# Antibody Fv replacements against a Bacillaceae thioredoxin family protein

Target, a thioredoxin family protein from Bacillaceae: MIIKVLGDDMRQCHHLEENINAAVEQAGVAAVVERLNEEEDILKYEVKSTPAVVIDDQVVSSGKLLTVKELKDLF

Starting Fv, numbered sequentially along each chain: VH: QVQLVQSGAEVKKPGASVKVSCETSGYTFTTYAISWVRQAPGHGLEWMGWIYPYNGNTNYAQKLQGRVTMTTDTSTSTAYMELRSLRSDDTAVYYCARGSRIYFPPEYWGQGTLVTVSS VL: DIQMTQSPSSVSASVGDRVTITCRASQGVRNYLAWFQHKPGKAPKLLIYAASNLQSGVPSRFSGSGSGTDFTLTISSLQPEDFATYYCQQTHFKRFTFGQGTRLEIK

Structure prediction before any mutation:
Amino acid sequence: MIIKVLGDDMRQCHHLEENINAAVEQAGVAAVVERLNEEEDILKYEVKSTPAVVIDDQVVSSGKLLTVKELKDLF
Amino acid sequence: QVQLVQSGAEVKKPGASVKVSCETSGYTFTTYAISWVRQAPGHGLEWMGWIYPYNGNTNYAQKLQGRVTMTTDTSTSTAYMELRSLRSDDTAVYYCARGSRIYFPPEYWGQGTLVTVSS
Amino acid sequence: DIQMTQSPSSVSASVGDRVTITCRASQGVRNYLAWFQHKPGKAPKLLIYAASNLQSGVPSRFSGSGSGTDFTLTISSLQPEDFATYYCQQTHFKRFTFGQGTRLEIK
Repeated sequence: MIIKVLGDDMRQCHHLEENINAAVEQAGVAAVVERLNEEEDILKYEVKSTPAVVIDDQVVSSGKLLTVKELKDLF
Repeated sequence: QVQLVQSGAEVKKPGASVKVSCETSGYTFTTYAISWVRQAPGHGLEWMGWIYPYNGNTNYAQKLQGRVTMTTDTSTSTAYMELRSLRSDDTAVYYCARGSRIYFPPEYWGQGTLVTVSS
Repeated sequence: DIQMTQSPSSVSASVGDRVTITCRASQGVRNYLAWFQHKPGKAPKLLIYAASNLQSGVPSRFSGSGSGTDFTLTISSLQPEDFATYYCQQTHFKRFTFGQGTRLEIK
């Protein structure tokens, strides 16, 4: 799966990325994690707010700092 | 056109190592995982591992853990697979393949490299 | 590691027949399931990805279905060039696994 973190706030996106990496490791799933911080790239997904999480081109969260447990439930 | 070109056939002794190269072209090297797959004579396909060139992350088949190393050189768009402590049952055709972006199944394959391990 | 079990191990069929091959995962892999065709002396060929999506350039007589643990590859009208070994592969868990293969022979 491809997991994308959308946003330009370094602190929030870094925290979310840490949670995603932990969730991927705990679940043992095949995933690559990418950060998208360019406006053009973010607008493609039409999210309401950032930070946002996109899994396999589906927006699964917008404006939330998902926990490790919440992320694992999306895998 | 996406192309994966592998290094030539190798003959090795038990206990030696082999390093197979996979030179890629026609796509953005860093954004697609590279899988390595082998097939021993009379056997099915065996997945060996994959590497994500963007960050160098690897995942290896459990039975090969500790004997295999996968690396990349982004300046030449080339992936490498090294298998150490070779045994006769490592005799196989070794393939590199570029995974698709979302689901990772190998969609573009190299031509294969025969590695023969003979005592 | 996830075991992928294919059935049957081999099948013999005539041109024009409908052929069905199954693949069972030891744990749920959602739709992260692919089908490959492999002919002697050639690299494997991706047929189906994400359980049911036809890869570009693959004839429409090939189709895939299923999710979770049970998957099916169907060839609706077998052609002489379809003689090959077919493999399923899961890519949901980080250690990918192939099925053991199904050999398809043309009568």

All structures and effects here were computed by comparing modelled complexes, and none was measured.

## Round 1: light Tyr32Glu and Phe93Tyr

Light Tyr32, in CDR-L1, lay against target Met1 and hydrogen-bonded to target Asp56, while light Phe93, in CDR-L3, grazed target Ala27 through Ala30. Together, Tyr32Glu and Phe93Tyr seemed to diminish predicted affinity, and the starting design remained the incumbent.

Tyr93 made the same faint contacts, but Glu32 lost the hydrogen bond and only brushed Met1. A carboxylate near Asp56 may have been repelled, although neither replacement was tested alone.

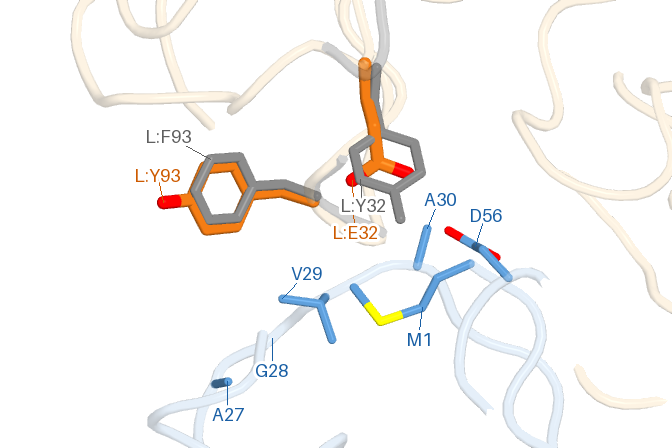
Light Tyr32Glu and Phe93Tyr with target Met1, Ala27 through Ala30 and Asp56, showing old side chains in gray, new ones in orange and target residues in blue. These views use one predicted model apiece and draw its polar contacts as dashes; only those that persist from model to model count as bonds in the text.

## Round 2: light Lys94Ser

Light Lys94, in CDR-L3, formed a salt bridge with target Glu25 and met target Gly28 through both packing and a backbone hydrogen bond. With Lys94Ser, the binder was expected to bind about as avidly as the incumbent, which was retained.

Ser94 kept only the backbone bond. The salt bridge apparently contributed little, as is common for charge pairs exposed to water.

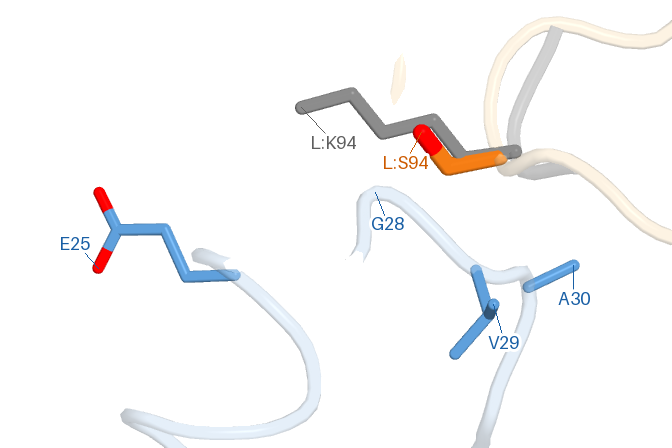
Light Lys94Ser with target Glu25, Gly28, Val29 and Ala30.

## Round 3: light His92Tyr

Light His92, in CDR-L3, held target Ala30 through a backbone hydrogen bond. For the His92Tyr variant, the prediction was a gain in binding, and it became the incumbent.

Tyr92 preserved that bond and added packing against target Met1, Val29 and Phe75. Light Arg30 switched from packing against Phe75 to hydrogen-bonding with its backbone. The larger ring probably helped by covering a hydrophobic patch that histidine had left unused.

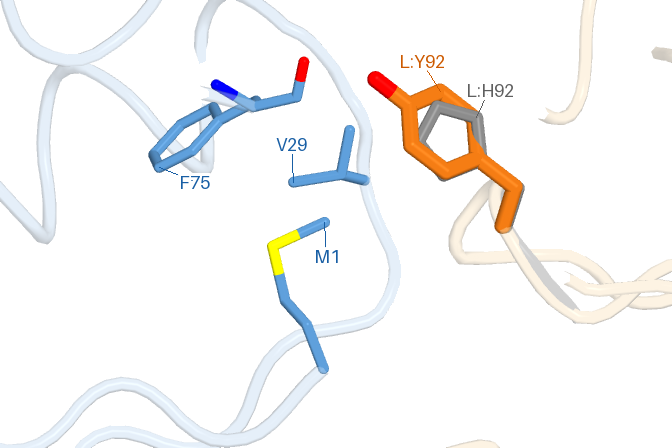
Light His92Tyr with target Met1, Val29 and Phe75.

## Round 4: heavy Tyr52Gln and light Arg30Trp

Heavy Tyr52, in CDR-H2, rested on target Val32 and hydrogen-bonded to target Glu34, while light Arg30, in CDR-L1, bonded to the backbone of target Phe75. Predicted affinity went sharply down with Tyr52Gln and Arg30Trp, and both were discarded.

The variant could not be placed reliably on the target, so no contacts explained the loss. A flexible polar glutamine might suit Val32 poorly, or tryptophan might be too bulky beside Phe75.

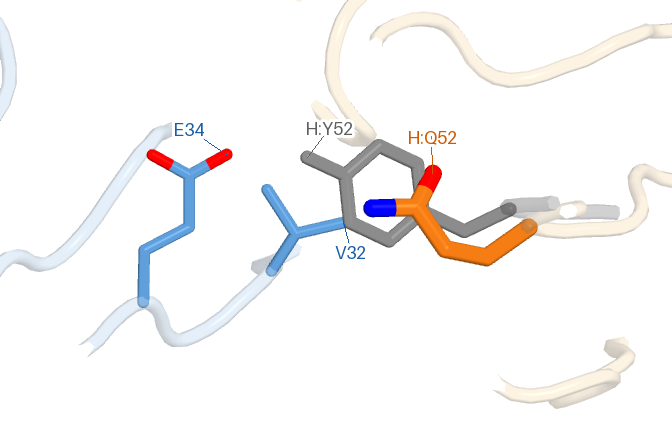
Heavy Tyr52Gln, laid onto the earlier design's pose, with target Val32 and Glu34.

## Round 5: light Tyr32Asn

Light Tyr32 still touched target Met1 and hydrogen-bonded to target Asp56. After Tyr32Asn, modelled binding remained comparable, and the incumbent stood.

Asn32 made no lasting contact, and light Tyr92 lost its packing against Met1, while heavy Tyr54 gained contact with target Glu34. The ring at light 32 thus appeared dispensable, which suggested that round 1 had involved more than its removal.

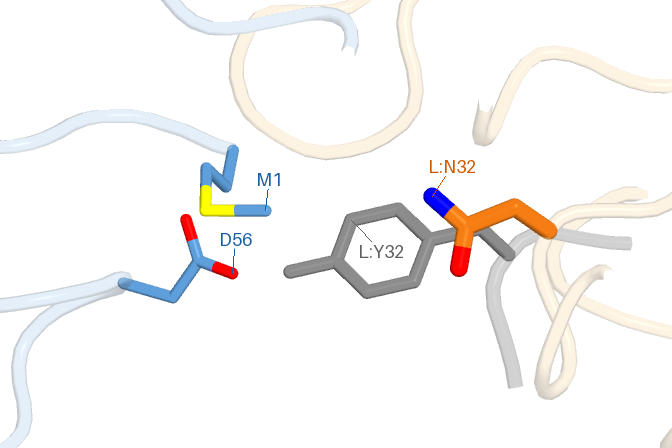
Light Tyr32Asn with target Met1 and Asp56.

## Round 6: heavy Tyr52Lys

Heavy Tyr52 bridged target Val32 and Glu34, two residues on the same face of a strand. Relative to the incumbent, Tyr52Lys greatly weakened the predicted association, and it was dropped.

Lys52 formed no stable contact, even with the acidic Glu34. The pose shifted, separating heavy Trp50 from target Ala30 and Val32, and heavy Arg101 from target Ile2. A long, charged side chain was probably a poor partner for the nonpolar surface around Val32.

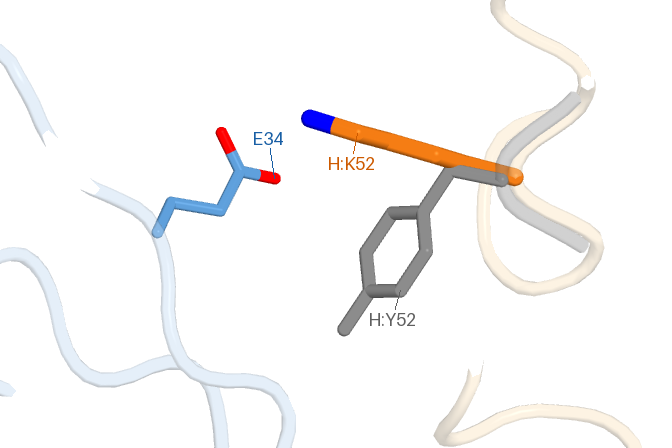
Heavy Tyr52Lys with target Glu34, the old binder laid onto the new pose.

## Round 7: light Arg30Lys

Light Arg30 hydrogen-bonded to the backbone of Phe75, the last residue of the target sequence. Arg30Lys seemed to leave predicted affinity intact and did not displace the incumbent.

Lys30 made the same bond. Both side chains are long, positively charged donors, which probably made them interchangeable here.

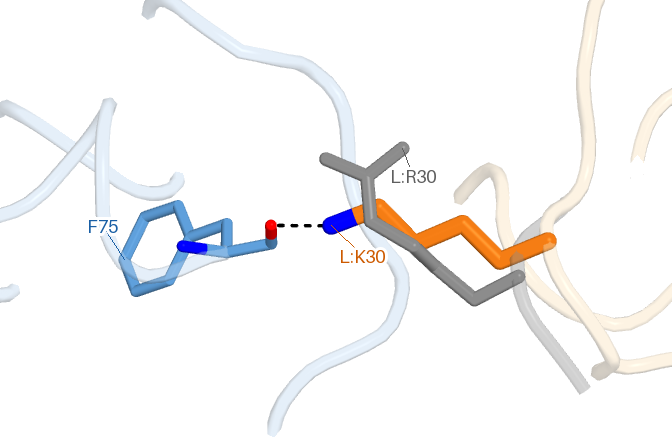
Light Arg30Lys with target Phe75.

## Round 8: heavy Arg101Phe and light Tyr92Lys

Heavy Arg101, in CDR-H3, lay against target Ile2 and formed a salt bridge with target Glu34, close to the like charge of target Lys4. Light Tyr92 covered target Met1, Val29 and Phe75. With Arg101Phe and Tyr92Lys, the binder was expected to bind far less avidly than the incumbent, which stayed.

Phe101 kept only the Ile2 contact, and Lys92 only the backbone bond to target Ala30. Heavy Trp50 and Phe104 also lost packing. Removing either the salt bridge or the ring at light 92 could have been responsible.

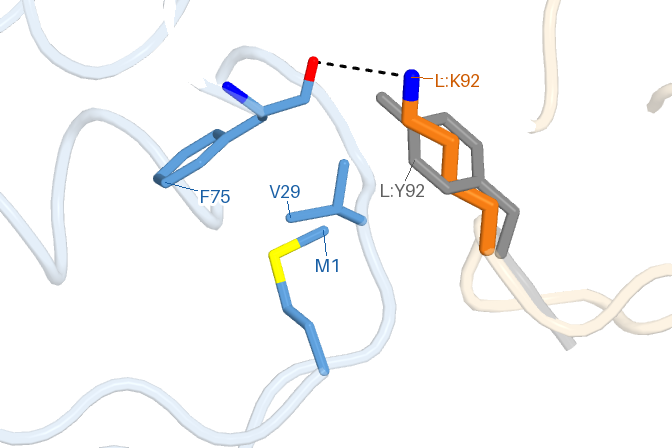
Light Tyr92Lys with target Met1, Val29 and Phe75.

## Round 9: light Tyr92Asp and Phe96Leu

Light Tyr92 occupied the patch formed by target Met1, Val29 and Phe75, and light Phe96, also in CDR-L3, rested on target Ala30. The computed result for Tyr92Asp with Phe96Leu was a large loss in binding, so neither was carried forward.

No dependable pose emerged. A short, charged aspartate on a hydrophobic patch was the likelier cause, but the smaller Leu96 may have contributed.

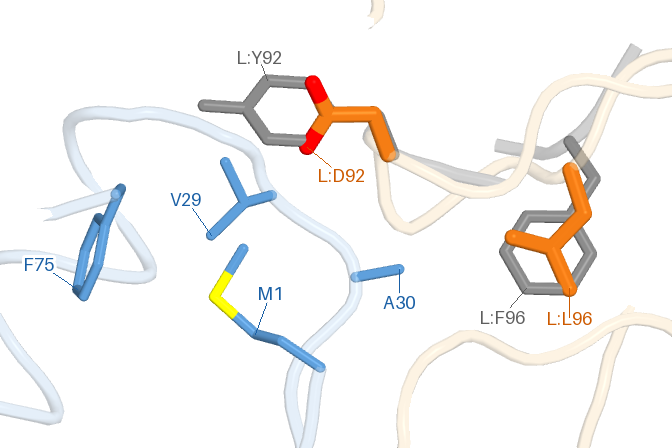
Light Tyr92Asp and Phe96Leu, laid onto the earlier design's pose, with target Met1, Val29, Ala30 and Phe75.

## Round 10: heavy Ala33Ile

Heavy Ala33, in CDR-H1, had no consistent contact with the target. Predicted affinity went up with Ala33Ile, and this variant became the incumbent.

Ile33 only grazed target Val32, too little to explain the gain clearly. Its branched side chain may have filled space at the edge of the interface or steadied nearby binder residues.

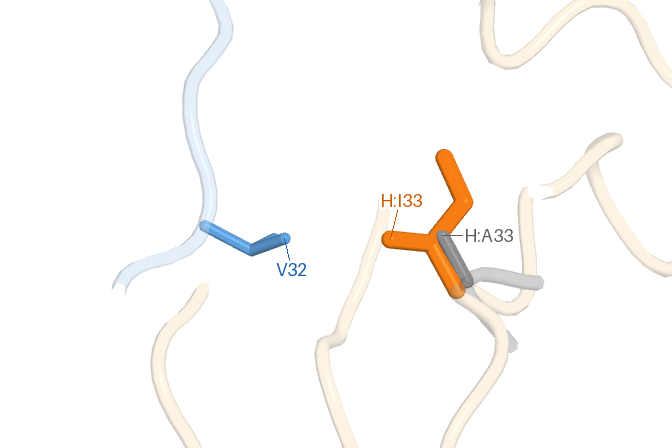
Heavy Ala33Ile with target Val32.

## Round 11: heavy Pro105Ala and light Lys94Ala

Heavy Pro105, in CDR-H3, made no lasting target contact, while light Lys94 paired with target Glu25 and engaged target Gly28. After Pro105Ala and Lys94Ala, modelled binding improved, and both replacements entered the incumbent.

Ala105 also stayed clear of the target, and Ala94 kept just the backbone bond to Gly28. Heavy Phe104 gained contact with target Ala31. Removing the proline may have let its neighbor settle closer, but the two effects were not separated.

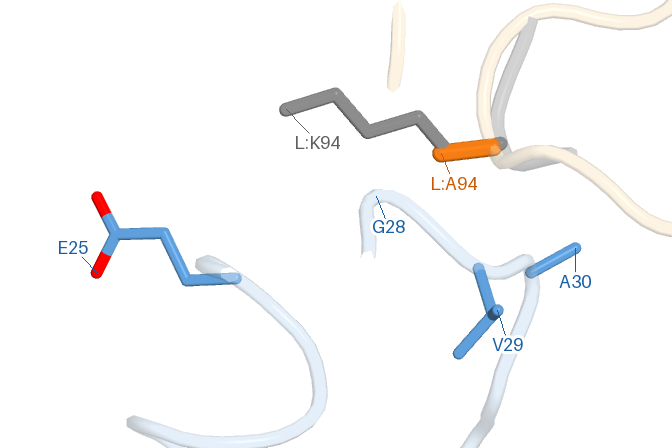
Light Lys94Ala with target Glu25, Gly28, Val29 and Ala30.

## Round 12: heavy Tyr52Thr and Phe104Ala

Heavy Tyr52 lay against target Val32 and Glu34, hydrogen-bonding to the latter. Heavy Phe104, in CDR-H3, spanned target Met1, Ala30, Ala31 and Val32. Relative to the incumbent, Tyr52Thr with Phe104Ala did not appreciably alter the predicted association, and the pair was not adopted.

Thr52 retained only the Val32 contact, Ala104 had no steady partner, and heavy Trp50 lost touch with Val32. The contacts did not explain why so much could be given up. Compact threonine may have suited Val32 in a way that lysine had not.

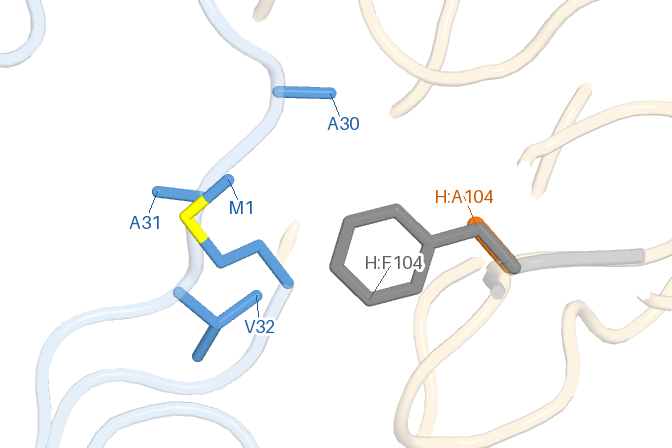
Heavy Phe104Ala with target Met1, Ala30, Ala31 and Val32.

## Round 13: heavy Tyr54Ile and light Tyr32Val

Heavy Tyr54, in CDR-H2, leaned on target Glu34, and light Tyr32 contacted target Met1 and Asp56. Tyr54Ile and Tyr32Val together seemed to preserve predicted affinity, leaving the incumbent in place.

Neither new residue engaged the target consistently, though heavy Phe104 picked up target Ile2. Both tyrosines were probably peripheral, in line with round 5 for light 32.

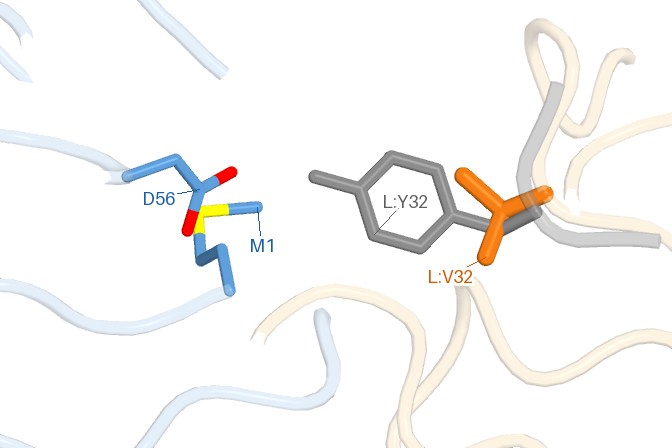
Light Tyr32Val with target Met1 and Asp56.

## Round 14: heavy Ile102Asn

Heavy Ile102, in CDR-H3, made a backbone hydrogen bond with target Met1 and lay against target Asp56. The Ile102Asn binder was expected to bind about as avidly as the incumbent and was not kept.

Asn102 lost the Met1 bond, stayed against Asp56 and hydrogen-bonded to target Asp57. An amide suits this acidic loop, and its new bond, with small gains at neighboring residues, may have offset the loss.

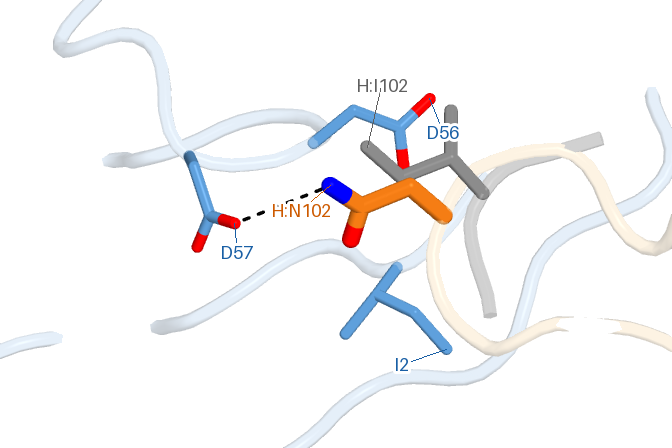
Heavy Ile102Asn with target Ile2, Asp56 and Asp57.

## Round 15: heavy Phe104Leu

Heavy Phe104 covered target Met1 and Ala30 through Val32. For Phe104Leu, the computed binding result was parity with the incumbent, which was retained.

Leu104 reached only Ala30 and Val32. As in round 12, the full reach of the aromatic ring appeared unnecessary.

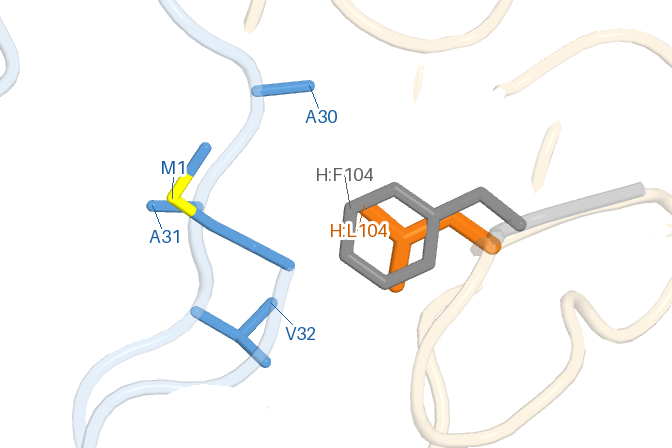
Heavy Phe104Leu with target Met1, Ala30, Ala31 and Val32.

## Round 16: light Arg30Lys

Light Arg30 still bonded to the backbone of target Phe75 when Arg30Lys was tried on the updated incumbent. Predicted affinity was essentially flat, and arginine stayed.

Lys30 again reproduced the bond, suggesting that the intervening replacements had not changed what this position needed.

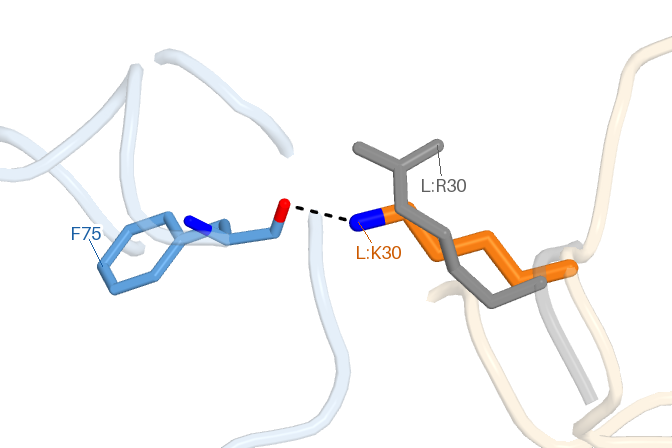
Light Arg30Lys with target Phe75.

## Round 17: light Arg30Met and Tyr92Gln

Light Arg30 and Tyr92 both engaged target Phe75, with Tyr92 also covering target Met1 and Val29. After Arg30Met and Tyr92Gln, modelled binding deteriorated severely, and the incumbent was unchanged.

Met30, lacking a side-chain donor, lost hold of the target, and Gln92 kept only the backbone bond to target Ala30. Heavy Trp50 also parted from Ala30, and light Tyr32 from Met1. Uncovering the hydrophobic patch probably mattered, though the lost Arg30 bond could have shared the blame.

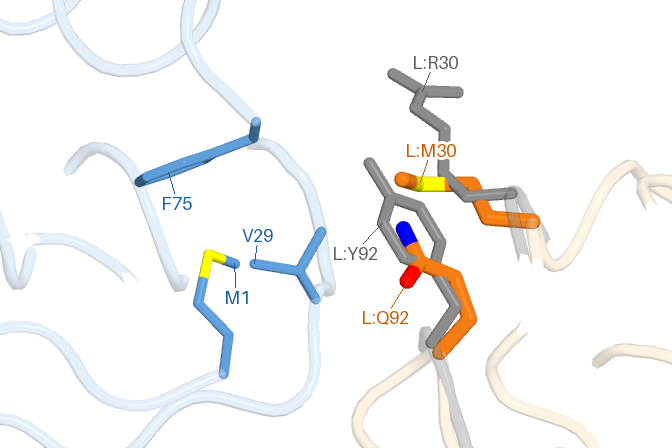
Light Arg30Met and Tyr92Gln with target Met1, Val29 and Phe75.

## Final design

The best design was the incumbent from round 11, carrying heavy Ala33Ile and Pro105Ala with light His92Tyr and Lys94Ala. It was predicted to bind far better than the starting Fv, with a confidently modelled interface.

Final sequence: VH: QVQLVQSGAEVKKPGASVKVSCETSGYTFTTYIISWVRQAPGHGLEWMGWIYPYNGNTNYAQKLQGRVTMTTDTSTSTAYMELRSLRSDDTAVYYCARGSRIYFAPEYWGQGTLVTVSS VL: DIQMTQSPSSVSASVGDRVTITCRASQGVRNYLAWFQHKPGKAPKLLIYAASNLQSGVPSRFSGSGSGTDFTLTISSLQPEDFATYYCQQTYFARFTFGQGTRLEIK

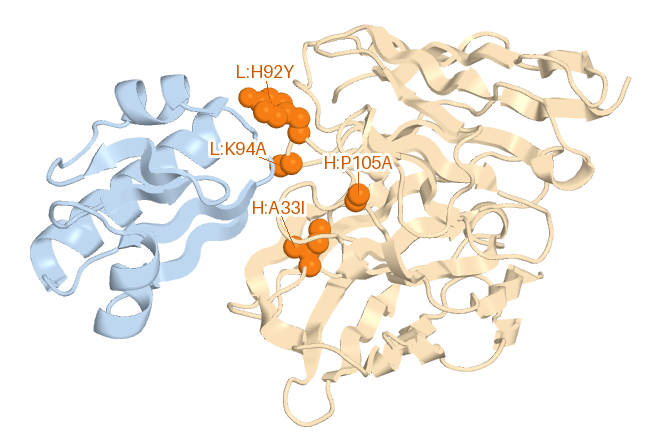
The whole final complex, with the target in pale blue, the binder in pale orange and side chains that differ from the start as orange spheres.

## What the target wants from a binder

The predictions most clearly favored tyrosine at light 92, covering target Met1, Val29 and Phe75 while its backbone bonded to target Ala30. Lysine, aspartate and glutamine there each accompanied a large loss, although always alongside another replacement.

Around target Ala30 and Val32, they favored hydrophobic packing, supplied by heavy Trp50, Tyr52 and Phe104 and light Phe96, with isoleucine preferred to alanine at heavy 33. Heavy 52 accepted tyrosine or, in a paired change, threonine. The best design also kept heavy Arg101 against target Glu34, though its value was never isolated, and either arginine or lysine served at light 30 to bond with the Phe75 backbone. Alanines at heavy 105 and light 94 were favored as a pair.

The salt bridge to target Glu25 appeared unnecessary, and heavy 54, 102 and 104 and light 32 tolerated other uncharged side chains. The predictions argued against lysine at heavy 52 and polar or charged substitutes for the ring at light 92. Less certainly, they disfavored glutamine at heavy 52, tryptophan or methionine at light 30, and an acid at light 32 beside target Asp56.